The binder covered a patch of thiamine-phosphate synthase where strands bearing mostly nonpolar side chains meet loops rich in charged and polar ones. It was a 65-residue minibinder that laid two helices across this surface. All structures and changes in binding described here were computed, and none was measured.

Target sequence: MPNDPLTQLPINPITYPMLLYVILGEEWLGERRIEDVAEKLASSGVSVIQLREHKVARDIIEDARKISIAIRDCRVPLLINNRPDIASEVNADGVHIGQDDVSIHTARKILGKNKLIGVSVHSVEEALLAEKGKANYLSFGSIFPSDTKKSIVRPISILREIKRAVQIPVFAIGGITLENIGLITKEGADGICVSRDILNREDIEKRVREYIKMLM

Starting binder: MSERLERIRDFLDNLSEMLRELRKALDELRKTNSEEAKQEARRNMRRLRFAVSLFYYAVARSRRR

Predicted complex (target, then binder):
Amino acid sequence: MPNDPLTQLPINPITYPMLLYVILGEEWLGERRIEDVAEKLASSGVSVIQLREHKVARDIIEDARKISIAIRDCRVPLLINNRPDIASEVNADGVHIGQDDVSIHTARKILGKNKLIGVSVHSVEEALLAEKGKANYLSFGSIFPSDTKKSIVRPISILREIKRAVQIPVFAIGGITLENIGLITKEGADGICVSRDILNREDIEKRVREYIKMLM
Amino acid sequence: MSERLERIRDFLDNLSEMLRELRKALDELRKTNSEEAKQEARRNMRRLRFAVSLFYYAVARSRRR
């Protein structure tokens, strides 16, 4: 233990802000244009945007391209939900996949070594497999009940177990609001994924800033 | 310990590929000064920036308030 070279590195125990990950799609969009919402998110300081839509591939591709143009001058990567083929087609920064989607190996084969792959996991076993498969990050949820989709609420204690088991970052997802975020930080999440609590607002930029203040 | 070191090496390999792609994009930008080359360099930089953040969290095992 004391002879571990990584333990001896001069990496001081620095507290960094949790990453803010926003999932964007048609669900909370209303009549706003998706590219305008994406631009506001990206210019307000979010760490990453995932495009998640339940549309045919042609429409997802069109939206991804509009978003890419709108955020081209921003420093925020765009990830595509479920479909590494679409992520490759639009030259997105990566993909986020679930347990019922293509394998990490297949996603990497399609995207290459310089793209990001995130994986939704629901147990320590899934987390360990995803890490062994060289996922860049994981998401775990749902932490809280959510009206945005039919999801299974899972004990937050599993998040702590996953964090203990893997070395790659873990994002918490599901039902997150500014009111309940403190329960997540106690469990050691590296970031949070939010959709409704940011998007279902008239002033999304203000809500993003409120999150950033809380995560600092 | 050996497992943690392997994960760090995996991250470093991924970052190395991203750096290589960024260098290629910057070389192309120098040669052409085209809008396409500028956008490709920007894509590589933003992807790398986020990956560095992920790497830092993996290594530092950051503390939260």

Each mutant was made from the template, meaning the best design so far, and compared with it.

## Mutant 1: M18S

With M18S, computed binding went down. In the first helix, the binder's Met18 had rested against the target's Asn114 and Leu116. Serine is probably too short and polar to cover that leucine, although the mutant could not be placed reliably on the target. The starting design remained the template.

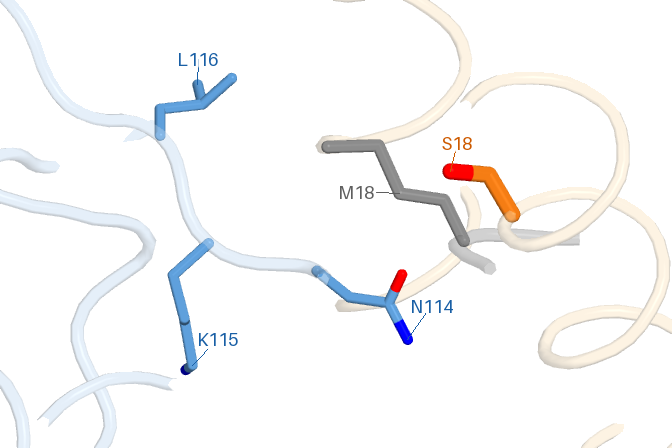
M18S beside target Asn114, Lys115 and Leu116, with the old side chain in gray, the new one in orange and target residues in blue. Throughout, dashed lines are the polar contacts of just the one model drawn; the discussion ignores those that don't recur across predictions.

## Mutant 2: S62Y

S62Y brought a large predicted gain and became the template. Near the end of the second helix, the binder's Ser62 had only grazed target Asp190, whereas tyrosine lay against target Gln167. Elsewhere, binder Phe11 met target Asn136, binder Tyr57 met target Pro169, and binder Arg61 hydrogen-bonded to the backbone of target Lys163. The larger side chain may have helped seat both helices.

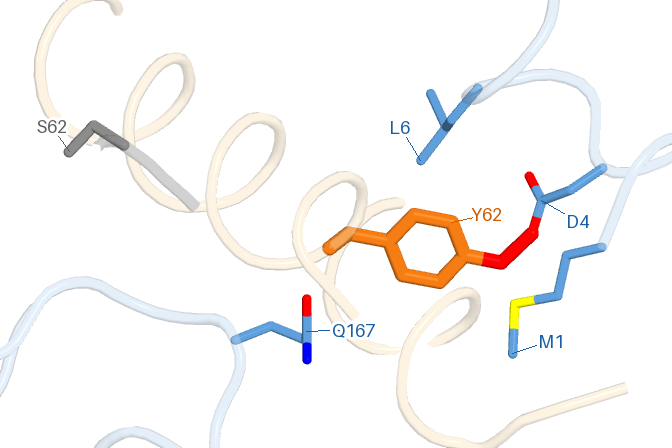
S62Y near target Asp4, Leu6 and Gln167, with the old binder laid onto the new pose.

## Mutant 3: R49F

The R49F mutant was predicted to bind worse and was dropped. Arg49, on the binder's second helix, had leaned on target Arg75 and hydrogen-bonded to its backbone despite their like charges. Phenylalanine hardly reached that residue, and the binder also lost contacts with target Lys134, Asn136 and Val166. A rigid nonpolar ring seemed a poor match for this charged loop.

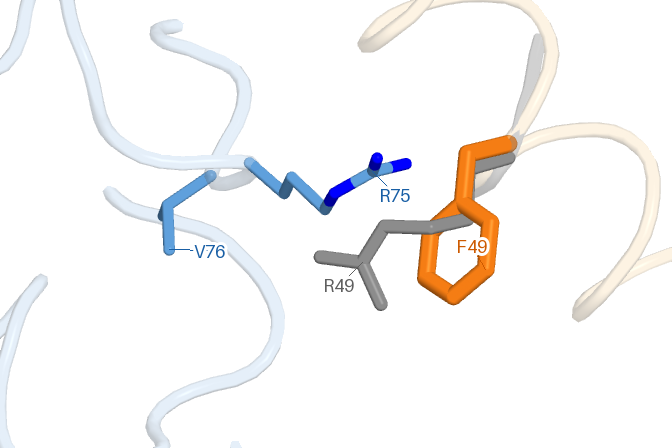
R49F next to target Arg75 and Val76.

## Mutant 4: R7V, R9V, E17S

Together, R7V, R9V and E17S outperformed the template in silico, and all three first-helix edits were carried forward. Binder Val7 kept arginine's contacts with target Glu131 and Gln167, while position 9 had no lasting contact before or after. Binder Ser17 touched target Asn114 as well as Lys113, which glutamate had already reached. Binder Arg46 stopped packing against target Asp93. These small shifts did not clearly explain the gain, and no edit could be credited alone.

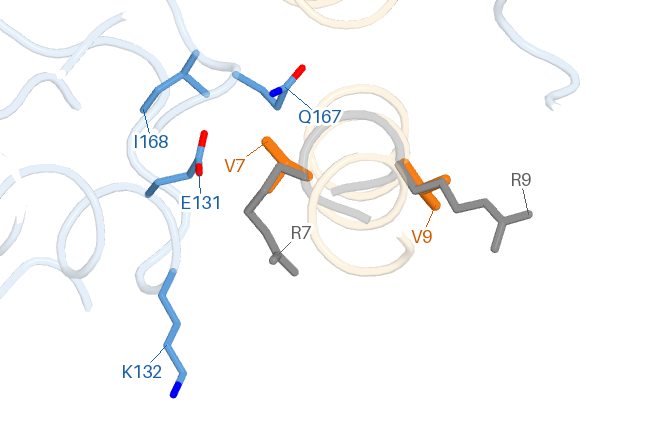
R7V and R9V with target Glu131, Lys132, Gln167 and Ile168.

## Mutant 5: R61Y

R61Y sent computed binding sharply down, so the template stayed. Late in the second helix, binder Arg61 had hydrogen-bonded to the backbones of target Lys163, Gln167 and Ile168 and formed a salt bridge with target Asp190. Tyrosine merely rested on Lys163, and the backbone of binder Tyr62 lost its bond to Gln167. The stiff ring probably could not aim a hydrogen-bond donor at this stretch of backbone.

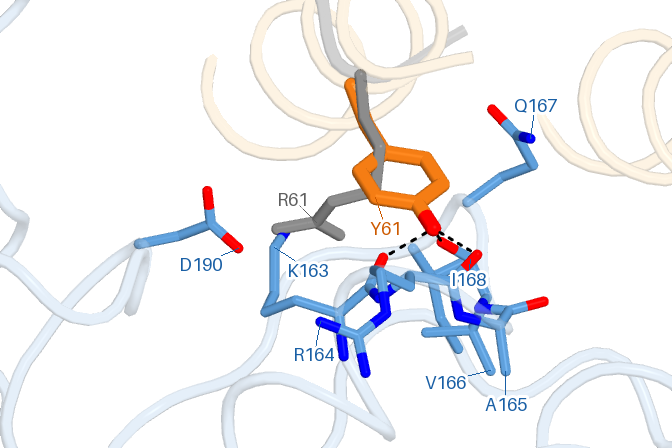
R61Y beside target Lys163 through Ile168 and Asp190.

## Mutant 6: R43L, R49I, A60G

A large predicted loss followed R43L, R49I and A60G, and none was kept. In the binder's second helix, Leu43 settled against target Asn91, which arginine had only brushed. However, Ile49 let go of target Arg75 and Gly60 of target Pro13, while other contacts with target Val76, Leu116 and Gln167 vanished. Glycine may also have loosened the helix, but the three effects could not be separated.

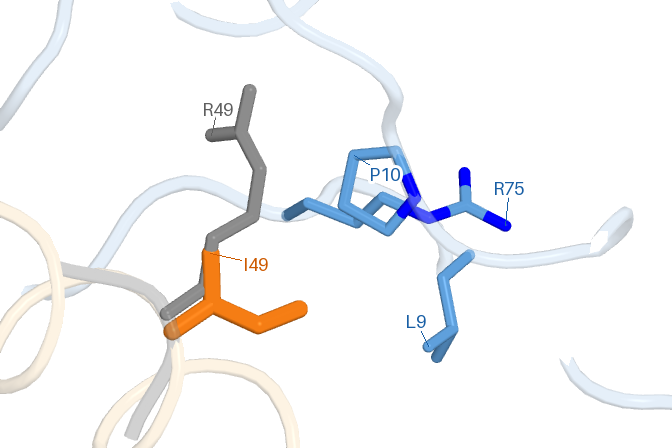
R49I with target Leu9, Pro10 and Arg75.

## Mutant 7: R49S, A58N, Y62W

The mutant combining R49S, A58N and Y62W was expected to be a much weaker binder and was set aside. Binder Ser49 lost hold of target Arg75, and binder Trp62 stayed on target Gln167 but gave up tyrosine's contacts with target Asp4 and Leu6. Binder Asn58 added hydrogen bonds to target Lys163 and Gln167. Contacts shifted along the first helix too, where Asp10 gained a salt bridge to target Lys134 and Met18 left target Leu116. The new polar bonds may have come at the expense of the overall fit.

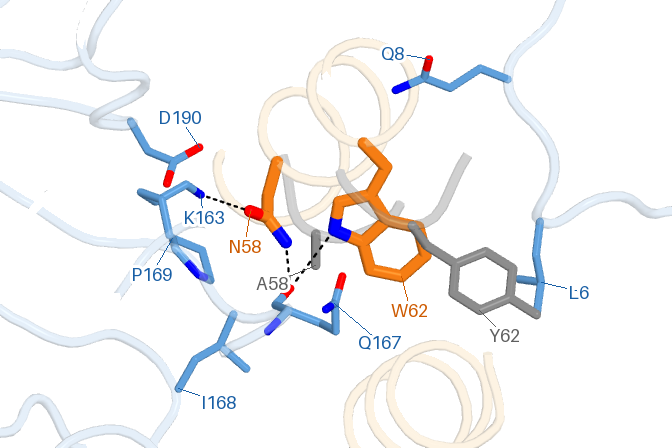
A58N and Y62W among target Leu6, Lys163, Gln167, Ile168 and Pro169.

## Mutant 8: R61K

R61K left computed binding about the same and was not adopted. Lysine still hydrogen-bonded to the target backbone, at Lys163, Val166 and Ile168, but made no salt bridge with target Asp190. This suggested that reaching the backbone mattered more than pairing charges.

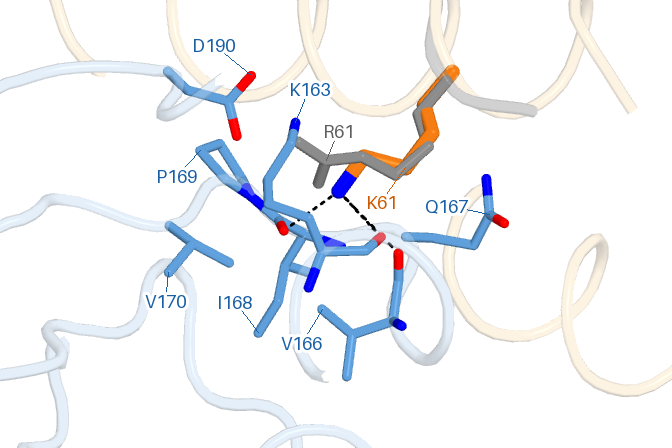
R61K near target Lys163, Val166, Ile168 and Asp190.

## Mutant 9: E40Q

E40Q made little predicted difference, leaving the template as it was. Glu40, early in the binder's second helix, had hydrogen-bonded to target Asn91, which glutamine only skimmed. That bond apparently contributed little, as is common where water can compete.

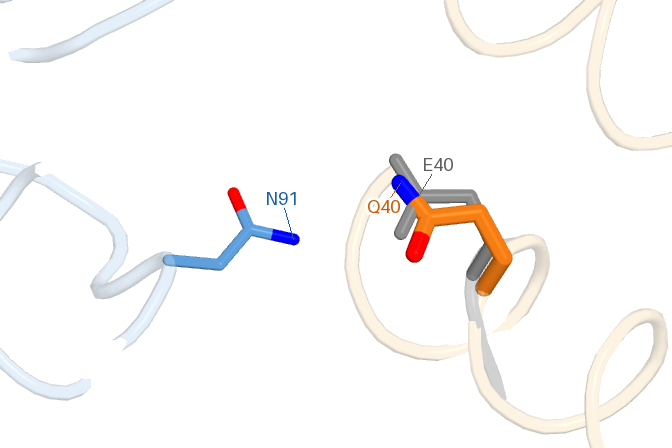
E40Q beside target Asn91.

## Mutant 10: R49Q

The R49Q mutant was predicted to bind about as well as the template, which kept its arginine. Glutamine made only glancing contact with target Arg75, and binder Arg65 lost contacts with target Lys163 and Arg164. Phenylalanine had also drawn away from Arg75, so that alone could not explain its predicted loss. A flexible polar side chain may simply be easier to accommodate here.

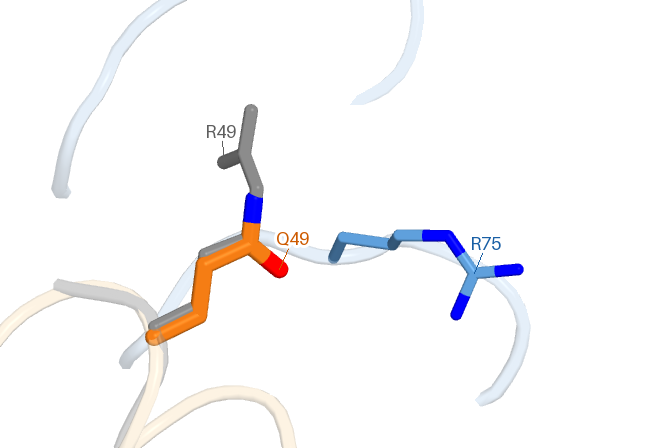
R49Q beside target Arg75.

## Mutant 11: A58H

A58H underperformed badly in silico and was discarded. The binder's Ala58 had sat just within reach of target Gln167 and Ile168. No dependable arrangement of the complex emerged with histidine, so crowding against that loop was a plausible but unconfirmed cause.

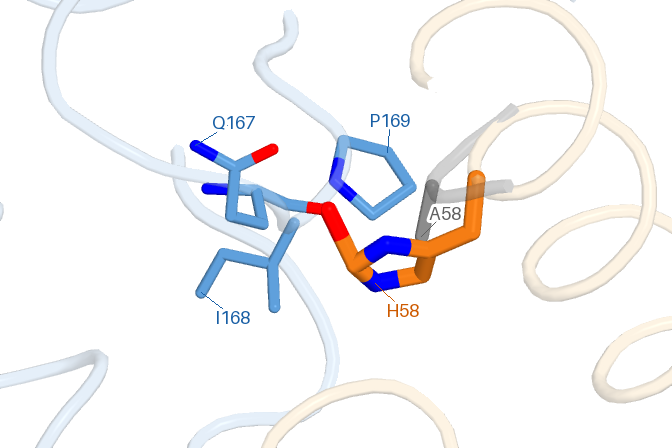
A58H with target Gln167, Ile168 and Pro169.

## Mutant 12: M18A

Computed binding dropped steeply with M18A, and methionine was retained. As with serine, the binder's placement became uncertain. Since both a polar and a nonpolar short side chain fared poorly, methionine's reach toward target Asn114 and Leu116 was probably what counted.

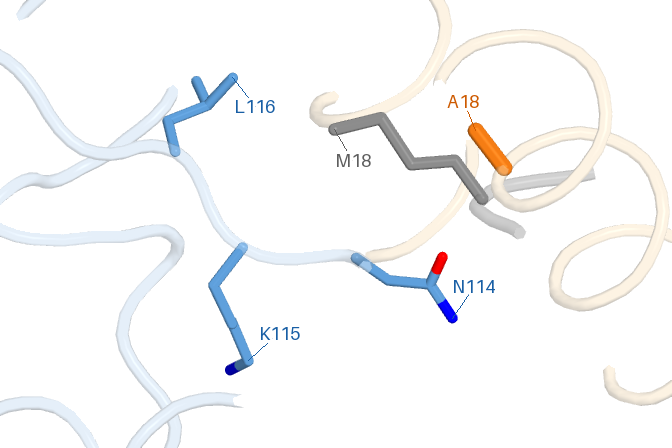
M18A near target Asn114, Lys115 and Leu116.

## Mutant 13: I8R, R47H, L54F

With I8R, R47H and L54F, the design was predicted to bind far worse, and the template stood. Binder Ile8 had touched target Leu6, binder Arg47 had formed a salt bridge with target Asp93, and binder Leu54 had nestled among target Asn136, Tyr137, Pro169 and Phe171. Any of these changes in charge or shape could have hurt, and there was no trustworthy structure to tell them apart.

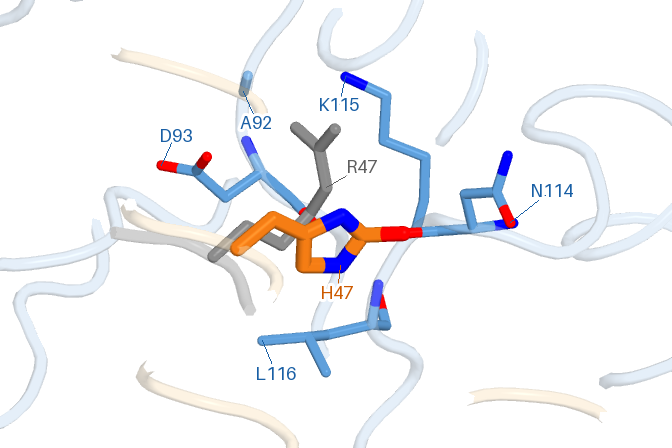
R47H with target Asp93, Asn114, Lys115 and Leu116.

## Mutant 14: R47Y

R47Y caused a large predicted loss and was rejected. Besides pairing with target Asp93, binder Arg47 had lain along target Lys115 and Leu116 and hydrogen-bonded to the backbone of target Asn114. The mutant's contacts could not be established, but neutral tyrosine presumably could not replace arginine's combination of charge and reach.

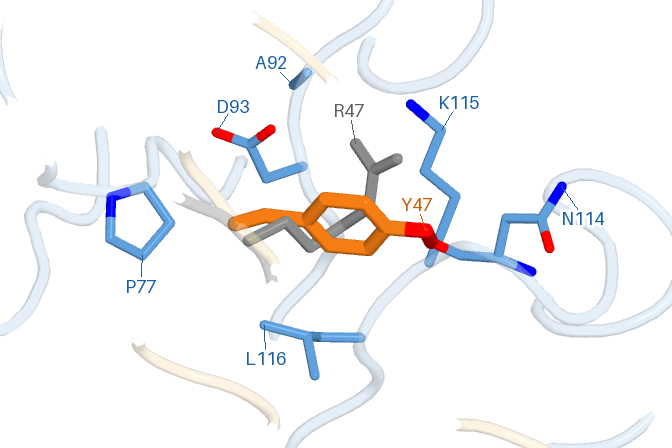
R47Y among target Pro77, Asp93, Asn114, Lys115 and Leu116.

## Mutant 15: R61Q

Computed binding went up with R61Q, which became the template. Glutamine kept a hydrogen bond to the backbone of target Lys163 and stayed against target Gln167. Arginine's other backbone bonds and its salt bridge disappeared, as did binder Arg65's contacts with target Lys163 and Arg164. The contacts alone did not explain the gain, though removing a positive charge near those two basic residues may have helped.

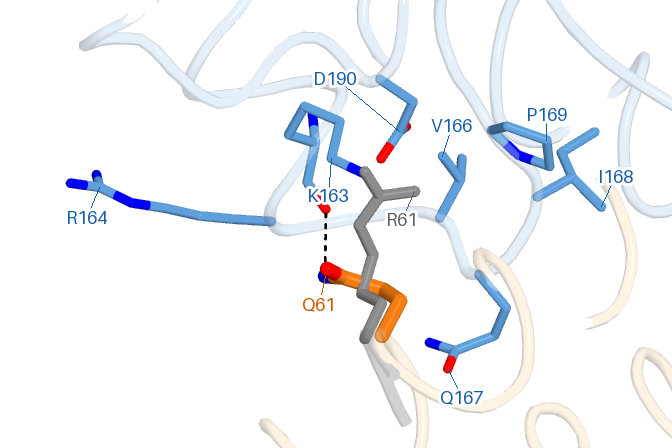
R61Q beside target Lys163, Arg164, Gln167 and Asp190.

## The best design and what the target wants

The best design was mutant 15, carrying R7V, R9V, E17S, R61Q and S62Y. It was expected to be a far stronger binder than the start, and its interface was modelled with confidence.

Final binder: MSERLEVIVDFLDNLSSMLRELRKALDELRKTNSEEAKQEARRNMRRLRFAVSLFYYAVAQYRRR

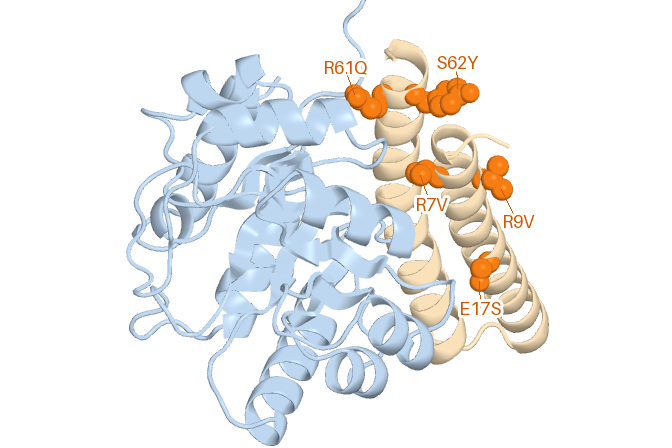
The whole final complex, with the target in pale blue, the binder in pale orange and side chains that differ from the start as orange spheres.

The predictions favored a long nonpolar side chain at binder position 18, over target Leu116, and arginine at 47, paired with target Asp93. Binder Phe11, Phe50, Leu54 and Tyr57 covered the target's nonpolar surface, while binder Arg42 and Arg46 formed salt bridges with target Asp73 and Asp93. None of these six was tested alone.

Near the target loop around Gln167, the predictions favored tyrosine at binder position 62, a small residue at 58, and a flexible hydrogen-bond donor at 61, with neutral glutamine the best of those tried. Binder positions 40 and 49 both tolerated glutamine. The predictions argued against shortening the binder's Met18 and against placing the tested aromatic rings at its positions 47, 49, 58 and 61.